Replacements in a minibinder against a CH-like domain protein

The target is a CH-like domain-containing protein from the obscura subgroup.

Target sequence: MSTLRKLNYLQLLRLELWLESYGVVLSHRMRHEYSDVLPVARLFNEVHPGRADLHGYTPSSSVPLKANNWRIFNERVLAKMNMALTTNEQHQLAIGAVGRLEALLHKLMLSDLTPRLEGGAQSYKNNTIPQKIIMGEYS

Starting binder: SRRRRFLRKLRRGEFTAQELLDYFEDLREEYGDDDDDDEENREQIRDVLELVKSGKIDTTEEYAEYFKEKGNEQFYDFFQFLESLPQ

The two are predicted to dock like this:
């Protein structure tokens, strides 16, 4: 079963806004740099401190070595977070296939926003929509 | 970059429906179509743009109410999310 489903445009927009809060800019360059695991593992640690042991990954530019890094990261981190990747998805990440990193980072965003919503939900518990029924005022 | 500037405008509520549609077209060029969801969503965004041009709605809250009435939970949730962001 695939974990990395293609994002629709709203999901991509939410992801870009969320990444900006971590100082990360989504781009073709980032997708290439993040095709190796280590930058991704660092971001996972910024979101969930202590989640990934960074010492287990040797930076690489070759696809087979990057795919092996993804296999290790999947076994040690992603599978424990209910984000397990298939072998094909690990390879897609290693080659920087369009949309694959985005789908993975979107899952990370959801894991971050869920705890934030639980801890910060009271700051947003007031319904921010006006009491006026705006949609009912026009046809 | 240009996308970062749009995202900052979006957080401040300083964007237009046309700018949002233009952003979606940029995504289409990079990521391709999302045929099942995007066509209906695009039609609803164009409807919102026409309401804005006619002066009938103007605010992010009004966008959210439009999508709530249309049953578009994704866009409703999205505009609710925008309202919750720090300015």
């Amino acid at each position: 079963m695939s974990t990395l489903r293609k994002l629709n445009y709203l999901q991509l927009l939410r992801l870009e806004l969320w990444l900006e809060s971590y100082g990360v800019v989504l781009s073709h360059r980032m997708r290439h740099e993040y095709s190796d695991v280590l930058p991704v593992a660092r971001l996972f640690n910024e979101v969930h401190p202590g989640r990934a042991d960074l010492h287990g990954y040797t930076p690489s530019s070759s696809v087979p070595l990057k795919a092996n890094n993804w296999r290790i990261f999947n076994e040690r981190v992603l599978a424990k977070m209910n984000m397990a990747l298939t072998t094909n998805e690990q390879h897609q990440l290693a080659i920087g296939a369009v949309g694959r990193l985005e789908a993975l980072l979107h899952k990370l965003m959801l894991s971050d926003l869920t705890p934030r919503l639980e801890g910060g939900a009271q700051s947003y518990k007031n319904n921010t929509i006006p009491q006026k029924i705006i949609m009912g005022e026009y046809s | 970059s240009r996308r970062r500037r749009f995202l900052r405008k979006l957080r401040r509520g300083e964007f237009t429906a046309q700018e949002l549609l233009d952003y979606f077209e940029d995504l289409r060029e990079e990521y391709g179509d999302d045929d099942d969801d995007d066509e209906e969503n695009r039609e609803q965004i164009r409807d919102v743009l026409e309401l804005v041009k006619s002066g009938k709605i103007d605010t992010t809250e009004e966008y959210a109410e439009y999508f709530k009435e249309k049953g578009n939970e994704q866009f409703y949730d999205f505009f609710q999310f925008l309202e919750s962001l720090p300015q």

Every structure and every effect on binding described here comes from computation, not experiment.

The first mutant carries E62→Q in helix 4 and E83→R in helix 5, where neither glutamate has a lasting contact with the target. It is predicted to bind about as well as the starting design, which stays the template. The new side chains make no lasting contact either, which probably explains the tolerance, although the pose shifts and binder D77 loses its backbone hydrogen bond to target R14.

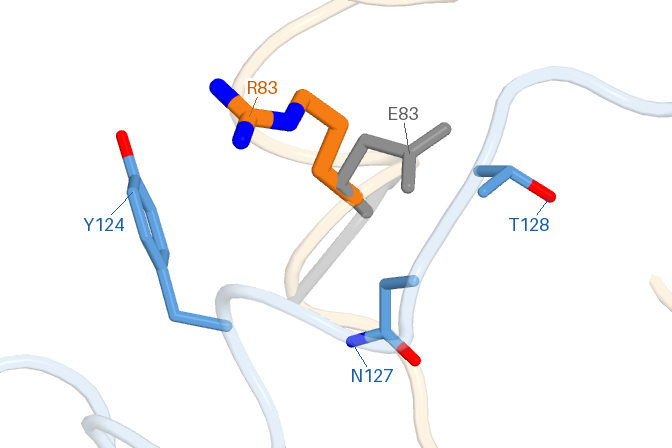
E83→R near target Y124, N127 and T128, earlier binder superposed, with the old side chain gray, the new orange and target residues blue. Here and below, any dashes link polar atoms that lie close in one sampled model; the text goes by what most predictions agree on, which may be fewer bonds.

Next come Y31→W and Q74→Y. Binder Y31, in helix 2, lies against target L12, V98, G99 and E102 and hydrogen-bonds to target R31 and E102, while Q74, in helix 5, hydrogen-bonds to target N8. The prediction flags a large affinity loss. No reliable pose emerges. Tryptophan lacks the hydroxyl and both new residues are bulkier, so either could be responsible.

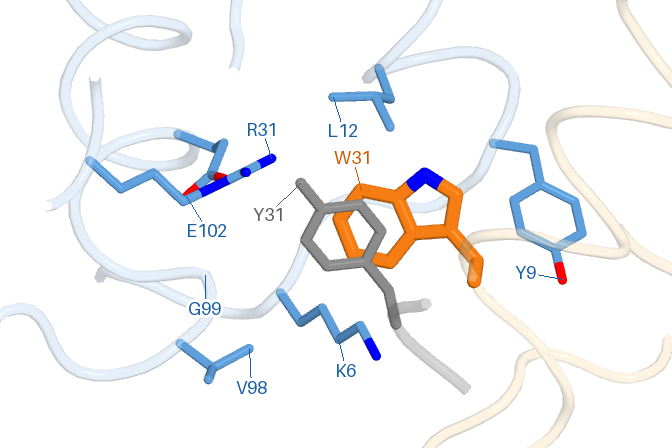
Y31→W with target K6, Y9, L12, R31, V98, G99 and E102.

R3→E and L7→V both fall in helix 1, where R3 forms a salt bridge with target E16 and L7 rests on target E16 and L17. The pair is likely to be very detrimental to binding. The model cannot place this mutant with confidence. Plausibly the glutamate repels E16 and the shorter valine covers less of L17.

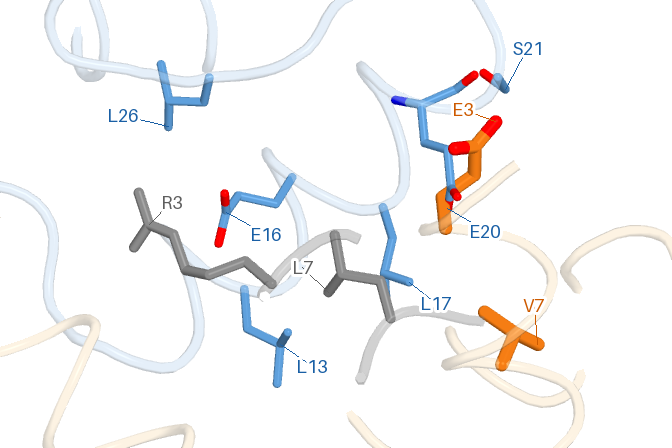
L7→V and R3→E superposed on the earlier pose, near target L13, E16, L17 and E20.

L10→V shortens a helix 1 side chain that touches target L13 and L17, and E73→K reverses a helix 5 charge with no persistent contact. The binder's modelled hold tightens, and this mutant becomes the template. V10 keeps only L17 and K73 stays free, but the pose shifts so that binder F15, T60 and Y63 meet target I133. That added surface may account for the gain, which cannot be assigned to either replacement alone.

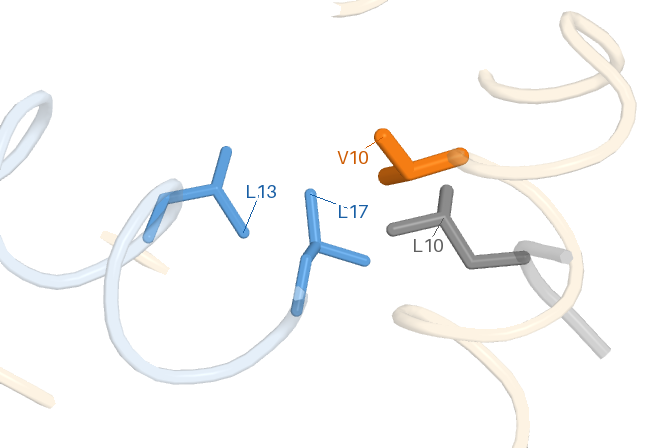
L10→V with target L13 and L17.

D58→S replaces a loop aspartate that forms a salt bridge with target K132, and E83→L a glutamate that grazes target T128. The mutant is predicted to match the template, which is kept. S58 only brushes target K132 and I133, and L83 has no lasting contact. The salt bridge seems dispensable, as exposed ion pairs often are.

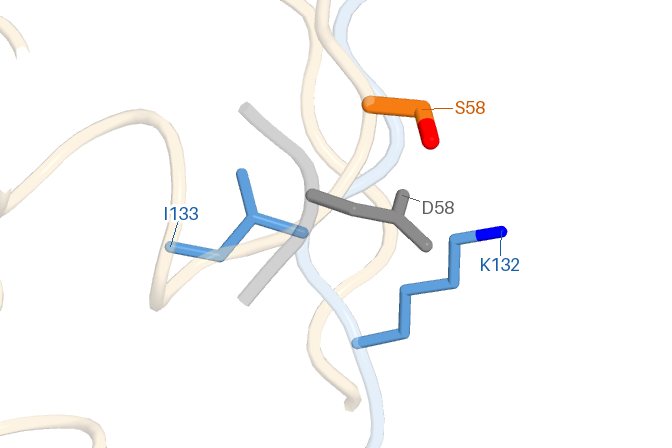
D58→S with target K132 and I133.

In helix 2, E30→Q and Y31→F alter the glutamate that pairs with target R31 and the tyrosine that hydrogen-bonds to target R31 and E102. In the model, this seems to hurt binding. F31 preserves the ring's packing but loses those hydrogen bonds, and Q30 merely skims target V98. The polar links probably matter, though their separate contributions are unresolved.

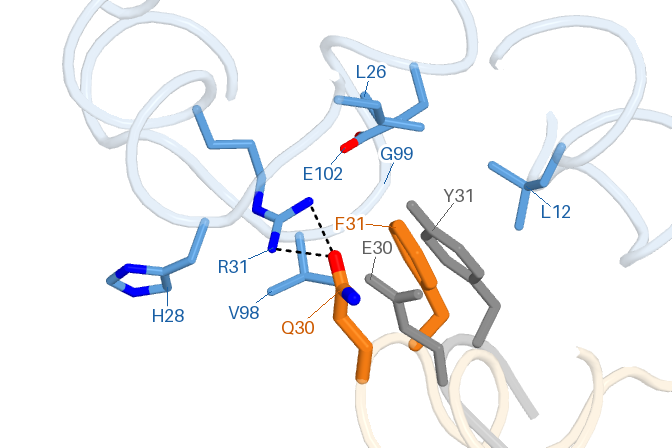
Y31→F and E30→Q near target L12, R31, V98, G99 and E102.

Y31→F returns with R28→P, which replaces a helix 2 arginine lightly touching target Y9. The computed result points to a severe drop in affinity. There is no trustworthy pose. Since F31 could still dock in the previous mutant, I suspect the proline, which lacks a backbone NH and may distort the helix.

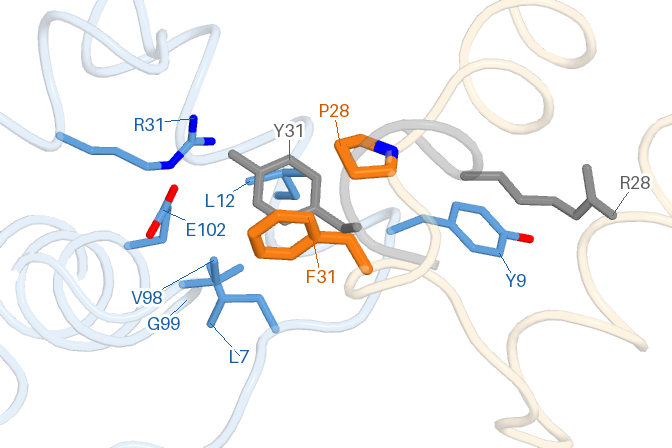
Y31→F and R28→P near target Y9, L12, R31 and E102.

E14→Q changes a loop residue that grazes target I134, and R42→Y a helix 3 residue that grazes target Y9. The pair is likely neutral for predicted binding and is not carried forward. Q14 remains marginal, while Y42 settles against Y9. Aromatic packing there is evidently possible but brings no net benefit in this combination.

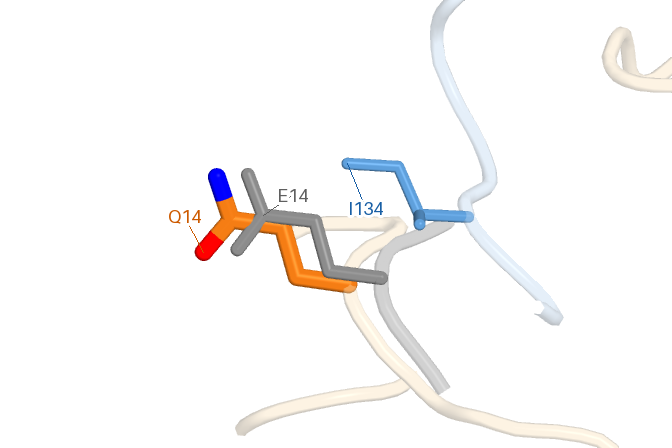
E14→Q beside target I134.

F6→L replaces a helix 1 ring resting on target L13, and V48→N a helix 3 valine just touching target M135. The predicted grip loosens. Neither new residue keeps a lasting contact, the pose shifts, and binder F15 leaves target I133. A smaller side chain at 6 and a polar one at 48 probably thin the hydrophobic contact, and may also disturb the binder's own packing.

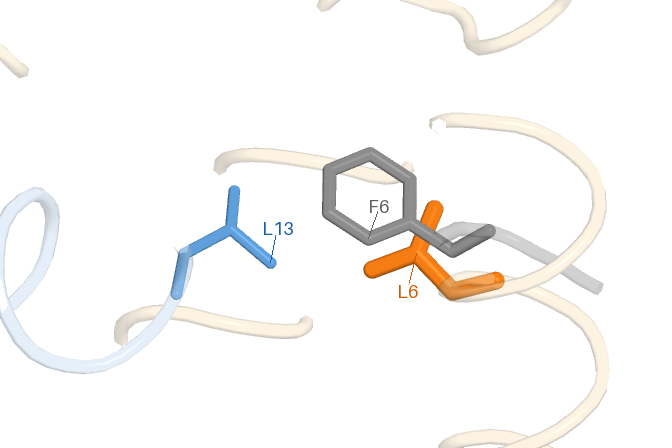
F6→L beside target L13.

D36→E lengthens a loop residue with no persistent contact, and Q74→E puts a charge on the side chain that hydrogen-bonds to target N8. This mutant is predicted to outbind the template and takes its place. E36 stays free, while E74 keeps the N8 bond, adds one to target Q11 and lies against target L10 and Q11. Binder A17 and T60 also gain hydrogen bonds to the backbone of target M135 and I133. A carboxylate accepts hydrogen bonds well from amides, so E74 is the likelier contributor, though it is never tested alone.

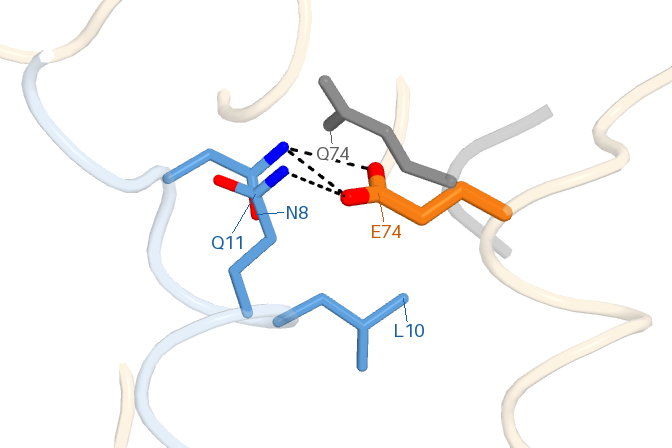
Q74→E with target N8, L10 and Q11.

L7→Y enlarges the leucine on target E16, L17 and E20, and F78→S removes a helix 5 ring spanning target L10, L13 and R14. This appears to damage predicted binding badly. Y7 retains its neighbours and adds a hydrogen bond to E16. S78 hydrogen-bonds to R14 and still touches L10 but loses L13, and the shifted pose gives up the bonds to target I133 and M135. The new hydrogen bonds probably cannot repay the loss of a buried ring.

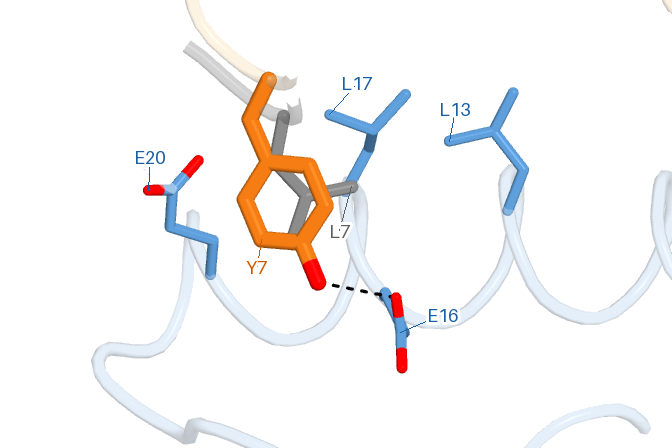
L7→Y with target L13, E16, L17 and E20.

F15→K alters a loop residue whose backbone bonds to that of target M135, and L27→E a helix 2 leucine lying on target Y9 and L12. The model signals a steep affinity loss. It finds no dependable pose. Burying a carboxylate against Y9 and L12, close to target E16, would be costly, although the lysine may contribute too.

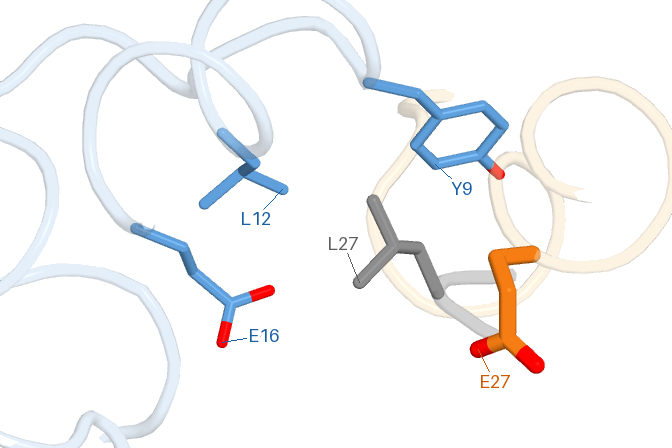
L27→E superposed on the earlier pose, near target Y9, L12 and E16.

I57→A trims a loop residue with no lasting contact, and F81→Y adds a hydroxyl to a helix 5 ring touching target R14, L17, W18 and L113. The pair is predicted to be beneficial, and this mutant is the new template. A57 remains free and Y81 keeps only R14, so the local contacts do not explain the gain. It may come from the shifted pose, in which binder D38 forms a salt bridge with target K6, N41 meets target N8 and Y23 regains its packing on target E16.

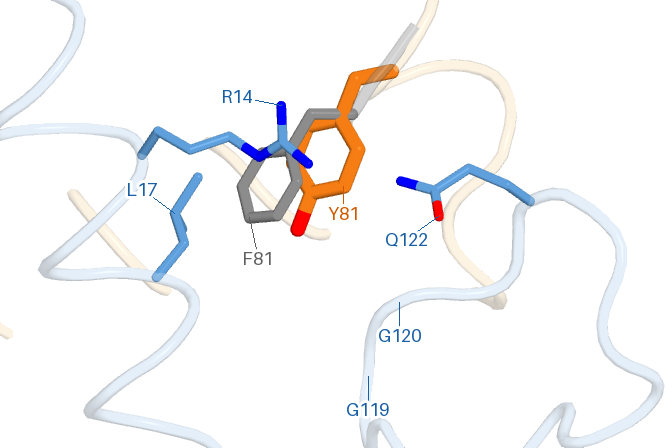
F81→Y near target R14, L17, G119, G120 and Q122, earlier binder superposed.

D33→E extends a loop aspartate that brushes target Y9, and S84→T adds a methyl to a helix 5 serine with no persistent contact. The computed hold is essentially unchanged, so the template stays. Neither new residue engages the target, and the backbone bonds from binder Y31 to target K6 and from G32 to target Y9 disappear, apparently at little cost.

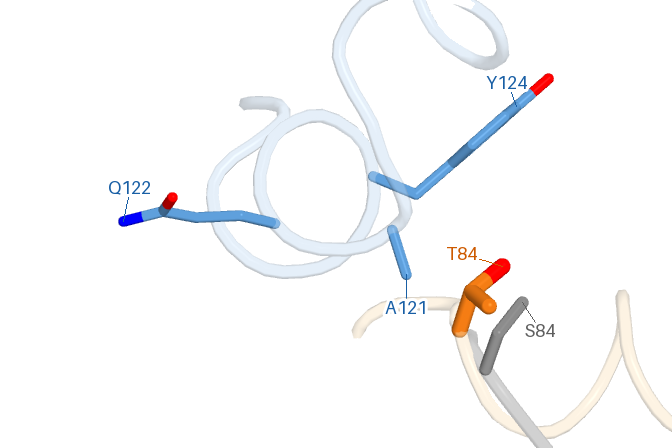
S84→T near target A121, Q122 and Y124.

Q44→M replaces a helix 3 glutamine that hydrogen-bonds to target N8 and the backbone of target Y9 and L10, while Q80→M changes a non-contacting helix 5 residue. The mutant is expected to bind on a par with the template and is set aside. M44 lies against N8 and L10, and M80 stays free. Packing may compensate for the missing hydrogen bonds.

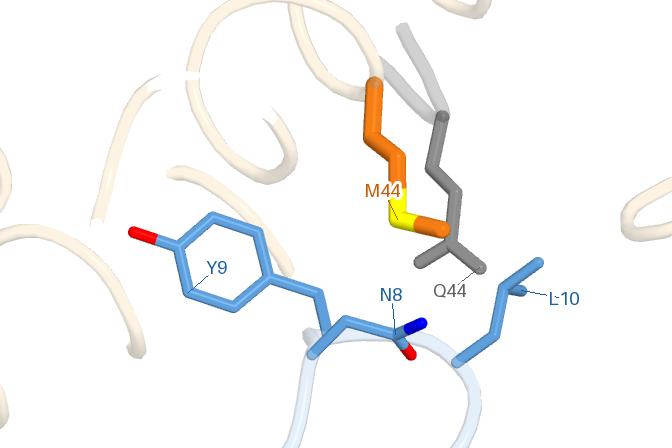
Q44→M with target N8, Y9 and L10.

The same replacement of the hydrogen-bonding glutamine, Q44→M, is now paired with S84→T, again away from any lasting contact. This seems neutral in the prediction, leaving the template in place. M44 touches target N8, Y9 and L10, and T84 remains unengaged, consistent with the same trade of polar for nonpolar contact.

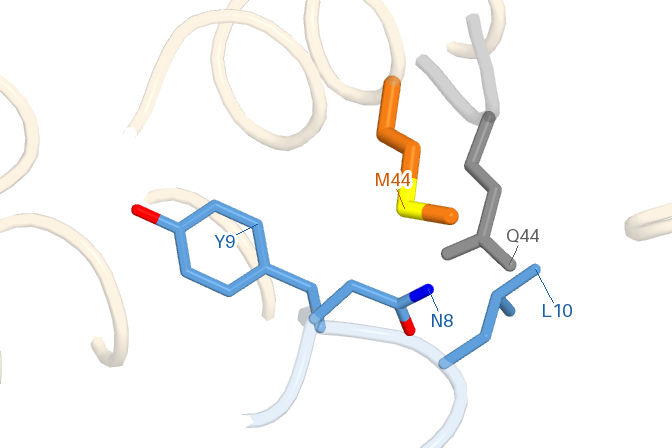
Q44→M beside target N8, Y9 and L10.

Q44→M is also combined with Y63→F, at a helix 4 tyrosine that no longer holds a contact with the target. Predicted affinity shows no clear change, and the template is retained. M44 again covers target N8 and L10, and F63 stays free. With the same result alongside different partners, position 44 appears to accept either chemistry.

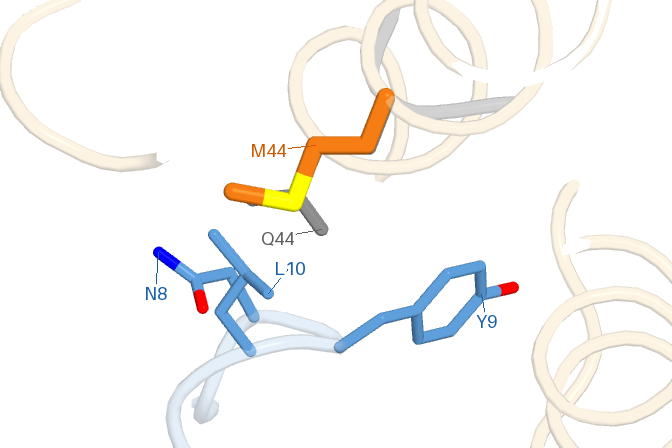
Q44→M near target N8, Y9 and L10.

The best design carries L10→V, D36→E, I57→A, E73→K, Q74→E and F81→Y. It has a confidently modelled interface and is predicted to bind far better than the start.

Final binder: SRRRRFLRKVRRGEFTAQELLDYFEDLREEYGDDDEDDEENREQIRDVLELVKSGKADTTEEYAEYFKEKGNKEFYDFFQYLESLPQ

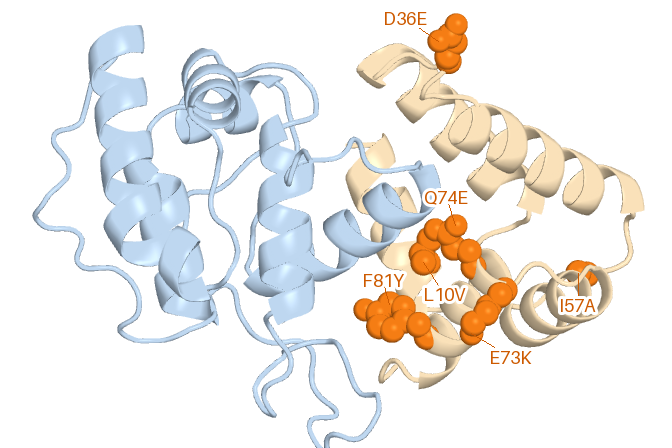
The final complex, target pale blue and binder pale orange, with side chains that differ from the start as orange spheres.

The predictions favor a binder that covers target Y9, L10, L12, L13 and L17 with nonpolar side chains: leucines at binder positions 7 and 27 and phenylalanines at 24, 75 and 78, with valine sufficient at 10 and tyrosine accepted at 81. Around that patch they favor complementary polar groups, with binder R3 and R11 facing target E16 and E20, Y23 bonding to target E16, E30 and the Y31 hydroxyl meeting target R31, and E74 accepting a hydrogen bond from target N8. Position 44 takes glutamine or methionine, and the contacts around target I133 are absent from the final model.

Because replacements come in pairs, the warnings are inferences. The predictions argue against acids at binder positions 3 and 27, proline in helix 2, replacing Y31, shrinking F6 or L7, and exchanging the F78 ring for a small polar side chain.